Target sequence (a CBS domain-containing protein from the TACK group): MKVEDYMTTEVVIVDEEKSVADIAVIMGRERIGSVIVASGGKPKGIFTERDLLTTFLKEGKSLAVAVKEYASTPLIVAPAGISIYEAAYIMADKHIRRLPLVEEEELVGIITARDLVEAYAK

Starting binder sequence (a 66-residue minibinder): PTVEDYIEIVKGMVEEKMKETGLGFYEASEVLFPELKKKVKAGKPVRYLVYYLALAVYVDEVEANN

Computed backbone of the complex, before any changes:
């Protein structure tokens, strides 16, 4: 079973200068838990709902700051042709919950820990 | 089993770890992650990899509700 059969292909990419406030609105409106942060159109990092909750909301930090200072970097990615077993191993090994997938340096999707547990269910 | 079935299993693991150690939820979970990772690296059944990922999902859900 390959990750491309379980991944989400509609990945939201934001510019690194976009504010955390604007990203929070995007996350709520689109009902998504992460965005890919790009510099000059190239994916460089990831910012998640957990980052928003833990770094900003629980500590009362201003959301009027550029996301580039708070996105997780470097972006850990994998080829879209890998198996669900390989993706799960990468997530456990790197202690990450979301894995962006690429083909020839182009972001083609993202797979989550929940997606993998669902694929293993049954 | 569903995702929720796996989450119930790892919830039990966290509760047992809390009782054994006296640690809080997040501290007990942080102890469990490397223990499950070690079983995966030792060539144990793939279900330990699934438990690792389910624990991550569970911790995220608890964090989102608090």
């Amino acid at each position: 079973m390959k990750v491309e059969d379980y991944m989400t292909t509609e990945v939201v990419i934001v510019d690194e200068e976009k504010s955390v406030a604007d990203i929070a609105v995007i996350m709520g409106r689109e009902r998504i838990g992460s965005v890919i942060v790009a510099s000059g159109g190239k994916p460089k990092g990831i910012f998640t709902e957990r980052d928003l909750l833990t770094t900003f909301l629980k500590e009362g930090k201003s959301l009027a700051v550029a996301v580039k200072e708070y996105a997780s970097t470097p972006l850990i990615v994998a080829p879209a042709g890998i198996s669900i077993y390989e993706a799960a191993y990468i997530m456990a090994d790197k202690h990450i919950r979301r894995l962006p997938l690429v083909e020839e340096e182009e972001l083609v999707g993202i797979i989550t820990a929940r997606d993998l547990v669902e694929a293993y269910a049954k | 089993p569903t995702v929720e079935d796996y989450i119930e299993i790892v919830k039990g693991m966290v509760e047992e770890k809390m009782k054994e150690t006296g640690l809080g939820f997040y501290e007990a979970s942080e102890v469990l992650f490397p223990e499950l990772k070690k079983k995966v690296k030792a060539g144990k059944p793939v279900r330990y990899l699934v438990y690792y990922l389910a624990l991550a999902v569970y911790v995220d859900e608890v964090e989102a509700n608090n």

The site was largely helical. Target residues Y85, A88, Y89, M91, A92, A113, L116, V117, Y120 and A121 formed a mostly nonpolar surface, accompanied by the charged R50, D93, R114 and E118 and a loop bearing H95 and R97. The binder laid its third helix across this site, while its first helix met the target around V117 and its second met Y89, D93 and H95. All structures and outcomes described here were computed, and none was measured experimentally.

Each step was made on the working design, the best one up to that point. Step 1 swapped V to K at position 46, in the third helix, where valine rested against target Y85 and Y120. The swap was predicted to be neutral and was not kept. Lysine found no lasting partner on the target, and the salt bridge to target D93 passed from binder K41 to K37. The packing at position 46 therefore appeared dispensable.

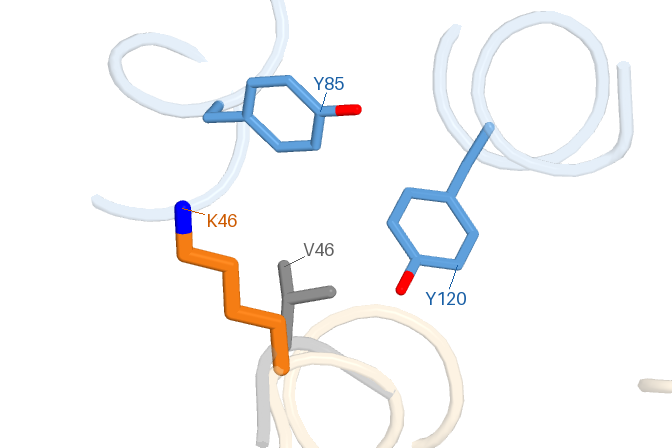
V to K at binder position 46, with the old side chain in gray, the new one in orange, and target Y85 and Y120 in blue. In every panel, a dashed line is a polar contact in that particular model; the text follows the consensus of the predictions, so the two can differ.

Step 2 swapped F to T at position 33, in the second helix, where the phenyl ring lay against target H95. The variant scored below the working design. Threonine made no persistent contact with the target, although binder K37 gained a hydrogen bond to the backbone of target A92. The small side chain probably could not span the distance to the histidine.

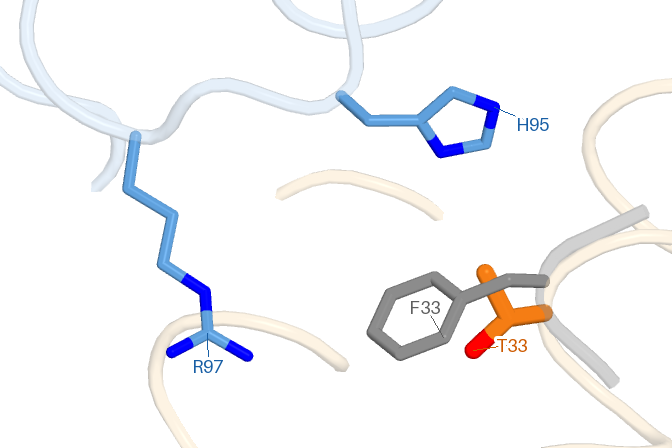
F to T at binder position 33, beside target H95 and R97.

In step 3, Y was swapped to K at position 6, where the tyrosine of the first helix covered target V117 and A121. This was predicted to be strongly deleterious. The binder could no longer be placed reliably on the target, so no new contacts could be assigned. A flexible, charged side chain was presumably a poor replacement for a broad ring over these nonpolar residues.

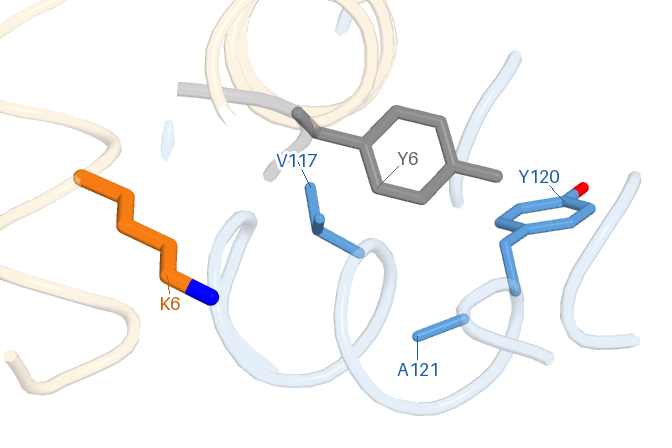
Y to K at binder position 6, overlaid on the earlier design's pose, with target V117, Y120 and A121.

Step 4 swapped A to L at position 54, a third-helix residue that only grazed target V117. The variant scored far below the working design, and its binding mode was uncertain. So slight an original contact did not explain the loss. One possibility was that leucine lacked room, either against the target or between the binder's own helices.

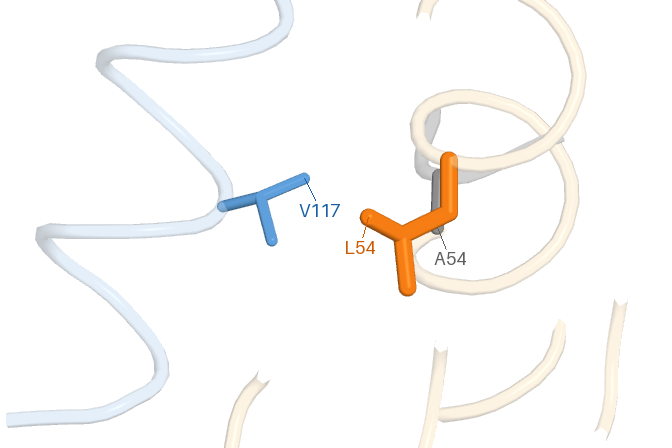
A to L at binder position 54, near target V117.

Step 5 returned to the ring that lay against target H95, swapping F to S at position 33. The swap was predicted to be deleterious. Serine held no steady contact, binder Y52 lost its hydrogen bond to target H95, and binder K37 lost both its packing and its backbone hydrogen bond with target D93. As with threonine, a short polar group seemed unable to stand in for the ring.

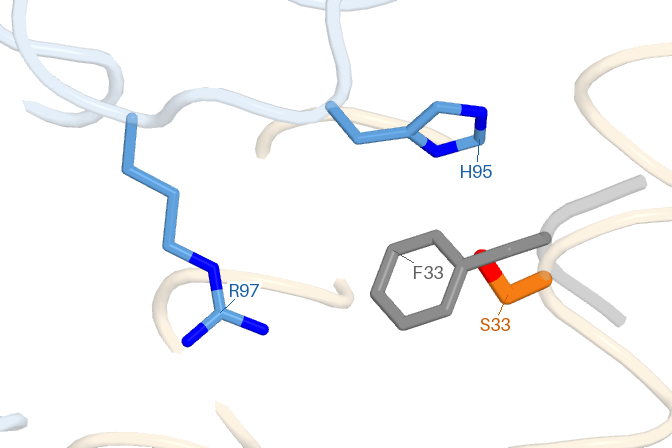
F to S at binder position 33, with target H95 and R97.

Step 6 combined V to A at position 3 with V to E at position 57. Binder V3 had touched target V117 and E118, and binder V57 had touched target A113 and R114. The pair scored far below the working design and gave no dependable placement. Either trimming a nonpolar contact or pressing a carboxylate against target A113 could have been responsible, and the two effects could not be separated.

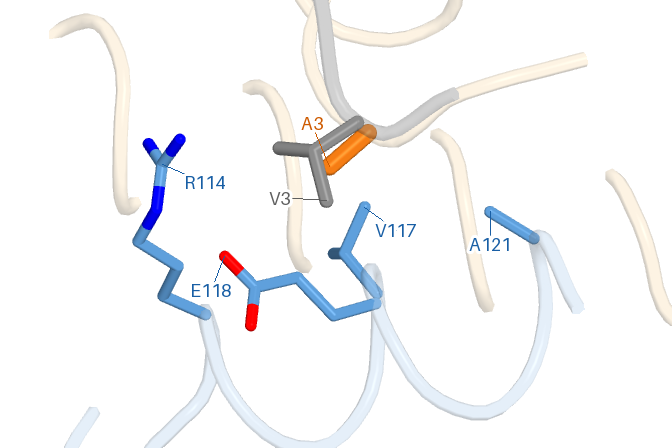
V to A at binder position 3, with target R114, V117, E118 and A121.

In step 7, F was swapped to R at position 33, again replacing the ring beside target H95. This was predicted to be strongly deleterious, and the complex was no longer well defined. Arginine had the length that threonine and serine lacked, but its charge may have been unwelcome near target R97. Together, these variants suggested a need for a large, uncharged side chain.

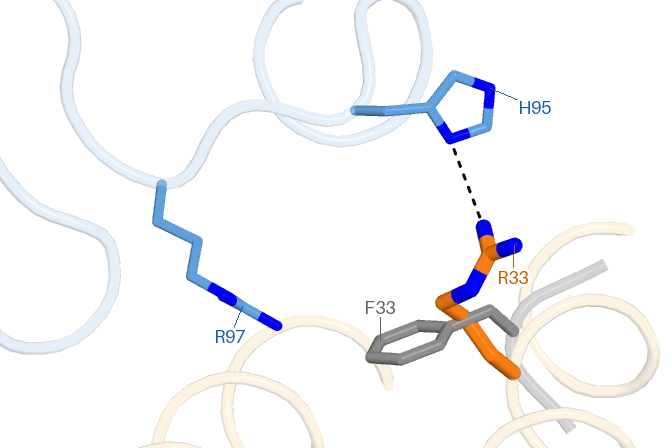
F to R at binder position 33, alongside target H95 and R97.

Step 8 swapped V to T at position 50, where the third helix pressed against target Y120. The variant scored below the working design, even though threonine still packed against that tyrosine. Threonine has nearly the shape of valine, with a hydroxyl in place of a methyl, so the loss probably reflected the cost of moving a polar group from water into nonpolar surroundings.

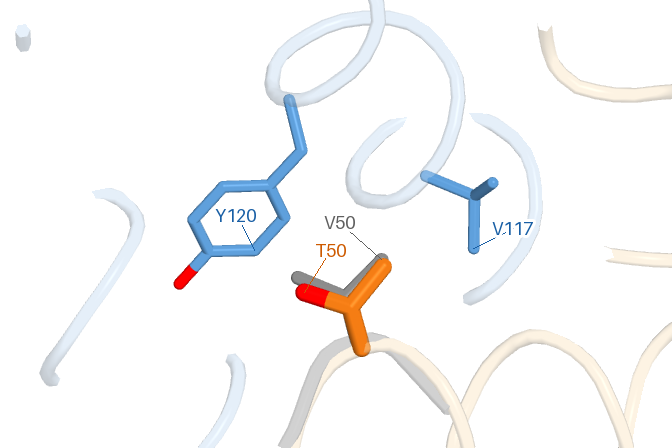
V to T at binder position 50, with target V117 and Y120.

Step 9 altered the same contact with target Y120, swapping V to S at position 50. This variant scored far below the working design and could not be positioned with confidence. Serine carries a hydroxyl as threonine does but lacks the remaining methyl, so it likely added a packing gap to the polarity penalty.

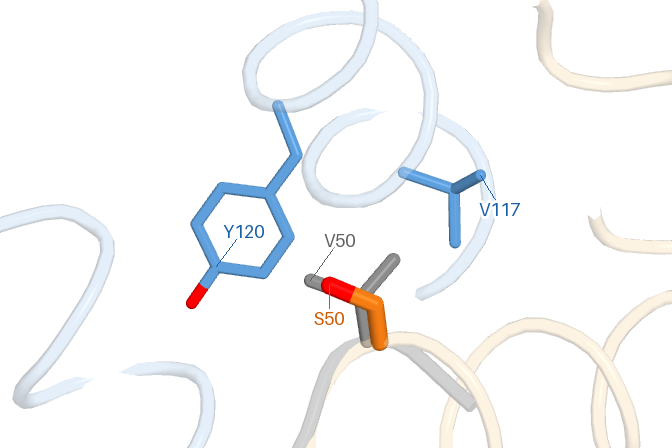
V to S at binder position 50, with target V117 and Y120.

Step 10 paired P to M at position 1 with A to L at position 64. The N-terminal proline only brushed target A121, and the alanine, late in the third helix, had no regular target contact. The pair was predicted to be beneficial, and both swaps entered the working design. Binder M1 still only brushed A121, whereas L64 packed against target E49 and binder V3 gained contact with target R114. Leucine lying along the aliphatic part of the glutamate was a plausible source of the gain, but neither swap was tried alone.

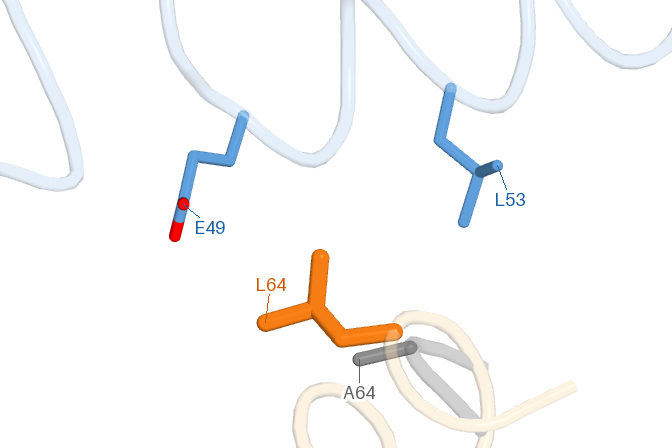
A to L at binder position 64, with target E49 and L53.

In step 11, E was swapped to L at position 63, where the glutamate of the third helix formed a salt bridge with target R50. The variant scored above the working design and replaced it. Leucine packed against target R50, L53 and T54. A salt bridge near a helix end competes with water and may be worth little, so covering the arginine's aliphatic stem and its neighbors probably contributed more.

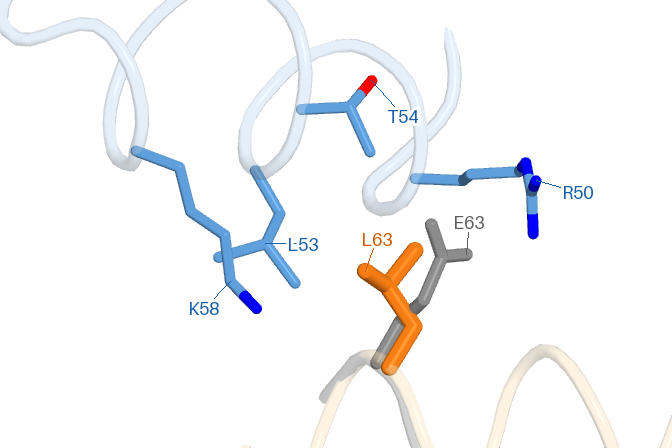
E to L at binder position 63, with target R50, L53, T54 and K58.

Step 12 repeated V to S at position 50 in the updated design, where valine touched both target V117 and Y120. The swap was again predicted to be strongly deleterious, with no reliable arrangement of the two chains. The added packing at the end of the helix apparently could not make up for losing this nonpolar contact.

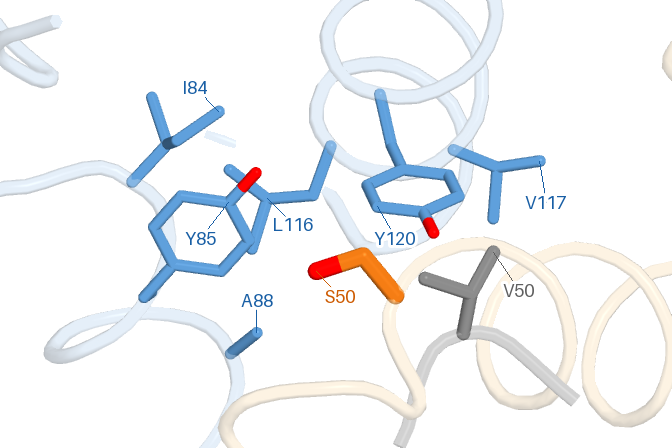
V to S at binder position 50, overlaid on the earlier design's pose, with target I84, Y85, A88, L116, V117 and Y120.

Step 13 swapped L to W at position 49, where the third helix met target A88 and Y89. The variant scored below the working design. Tryptophan kept the contact with A88 and reached target Y85, but gave up Y89. The rigid indole probably fitted this surface less well than leucine, despite offering more nonpolar area.

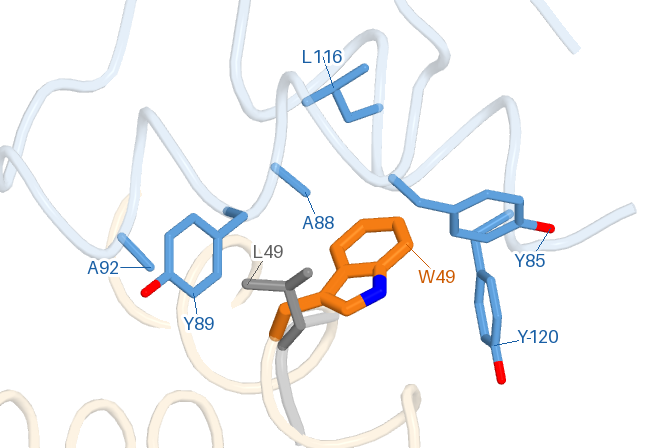
L to W at binder position 49, with target residues including Y85, A88 and Y89.

In step 14, I was swapped to L at position 7, a first-helix residue in marginal contact with target R114. The swap was predicted to be neutral, and isoleucine was retained. Leucine touched the arginine just as lightly, consistent with an exchange of similar side chains at the fringe of the interface.

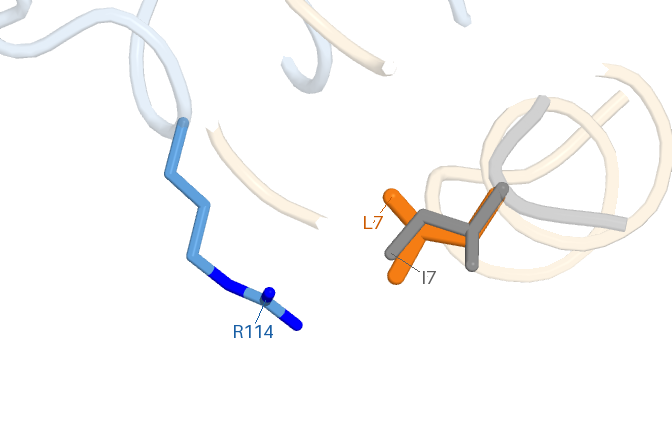
I to L at binder position 7, near target R114.

Step 15 swapped D to L at position 60, where the aspartate of the third helix formed salt bridges with target R50 and R97 and also packed against R97. The variant scored far below the working design. Leucine preserved the packing but could not pair with either charge. Unlike the acid at binder position 63, this one appeared necessary to offset the neighboring arginines.

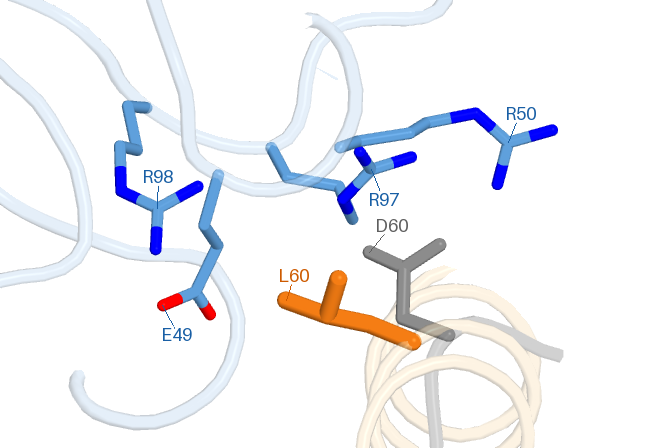
D to L at binder position 60, with target E49, R50, R97 and R98.

Step 16 swapped A to M at position 56, midway along the third helix, where alanine touched target R97. This was predicted to be beneficial and was carried forward. Methionine extended along target H95, I96 and R97. Binder Y52 gained packing against H95 and binder K37 gained a hydrogen bond to the backbone of target A92, while binder L53 lost contact with target M91. The long, flexible side chain probably filled space beside the loop that alanine had left open.

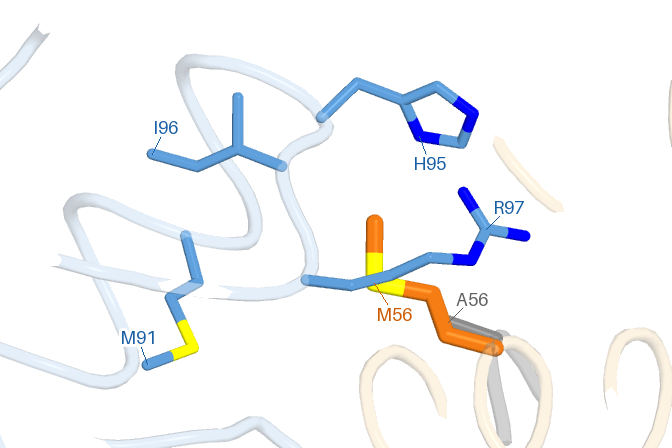
A to M at binder position 56, with target M91, H95, I96 and R97.

In step 17, L was swapped to M at position 49, where leucine by then contacted target Y85, A88 and Y89. The variant scored below the working design. Methionine kept A88 and Y89 but lost Y85. Binder L53 regained target M91, and binder K37 lost its bond to the backbone of target A92. Taken with the tryptophan result, this suggested that leucine's branched shape mattered as well as its hydrophobicity.

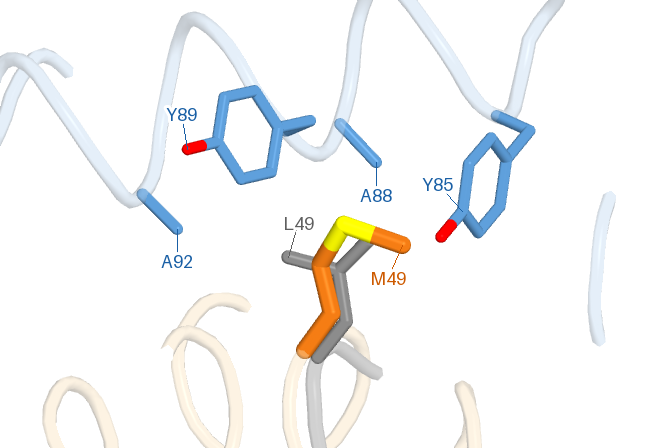
L to M at binder position 49, with target Y85, A88, Y89 and A92.

Step 18 combined Y to S at position 52 with D to E at position 60. The third-helix tyrosine had packed against target A92 and H95 and formed hydrogen bonds to H95 and the A92 backbone, while the aspartate had bridged target R50 and R97. The pair was predicted to be strongly deleterious. Serine scarcely reached A92, and glutamate kept R97 but paired with target R98 in place of R50. Contacts also shifted elsewhere: binder V3 and E4 engaged target R114, for example, while binder M56 lost target I96 and binder L63 lost target K58. The missing ring, the longer acid or both could have caused the drop.

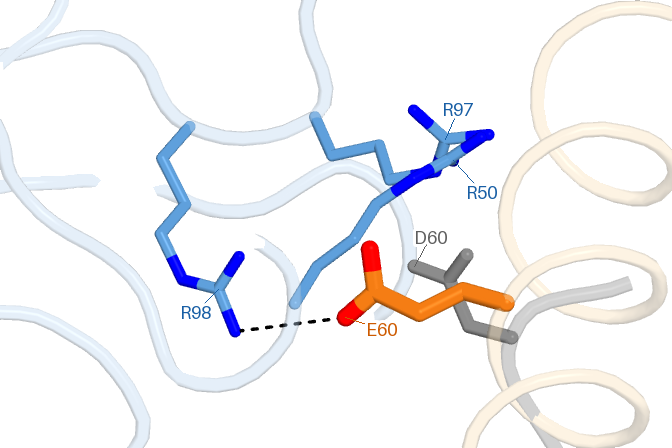
D to E at binder position 60, with target R50, R97 and R98.

Step 19 combined Y to L at position 6 with Y to Q at position 52, replacing the rings that met target V117 and A121, and target A92 and H95, respectively. The variant scored far below the working design. Leucine touched target V117 and Y120, while glutamine packed against A92 without the tyrosine's hydrogen bonds. Binder K37 traded its packing and backbone hydrogen bonds for a salt bridge with target D93, and binder L53 gained target M91 and A92. Loss of aromatic surface and hydrogen bonding was a likely cause, although neither swap was isolated.

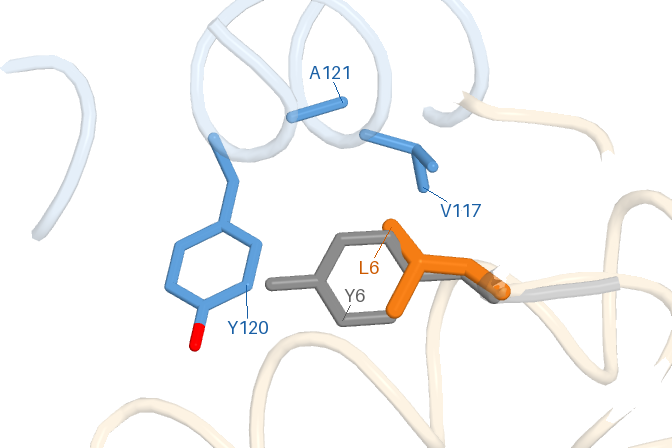
Y to L at binder position 6, with target V117, Y120 and A121.

The best design overall was that of step 16, which carried P to M at position 1, A to M at position 56, E to L at position 63 and A to L at position 64. It scored far above the starting design, and its interface was predicted with confidence.

Final binder sequence: MTVEDYIEIVKGMVEEKMKETGLGFYEASEVLFPELKKKVKAGKPVRYLVYYLALMVYVDEVLLNN

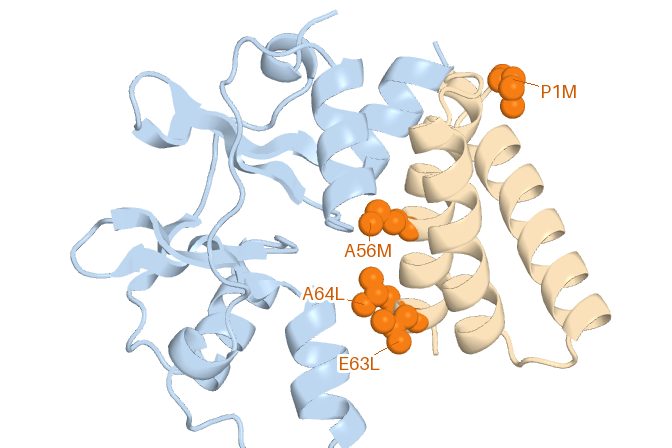
The whole final complex, with the target in pale blue, the binder in pale orange, and side chains that differ from the start as orange spheres.

The predictions favored a binder whose third helix presented closely fitting nonpolar side chains: leucine at position 49 against target Y85, A88 and Y89, and valine at position 50 against target V117 and Y120. Binder L53 and V57 continued this surface, though neither was varied alone. Aromatic rings were favored at position 6, over target V117 and A121, and at position 33, beside target H95. Binder Y52 both packed and hydrogen bonded at target A92 and H95, but evidence for its importance came only from paired swaps. Farther along the helix, the predictions favored methionine at position 56 against the target loop, aspartate at position 60 between target R50 and R97, and leucine at position 63 against target R50, L53, T54 and K58, with leucine at position 64 a possible further help.

The predictions disfavored polar or charged replacements at binder positions 6, 33 and 50, leucine's extra bulk at position 54, tryptophan or methionine at position 49, and loss of the charge at position 60. Positions 7 and 46 tolerated the swaps tried. Overall, they favored extending nonpolar contact along the target loop and the helix bearing R50 while preserving the central packing and the aspartate between the arginines.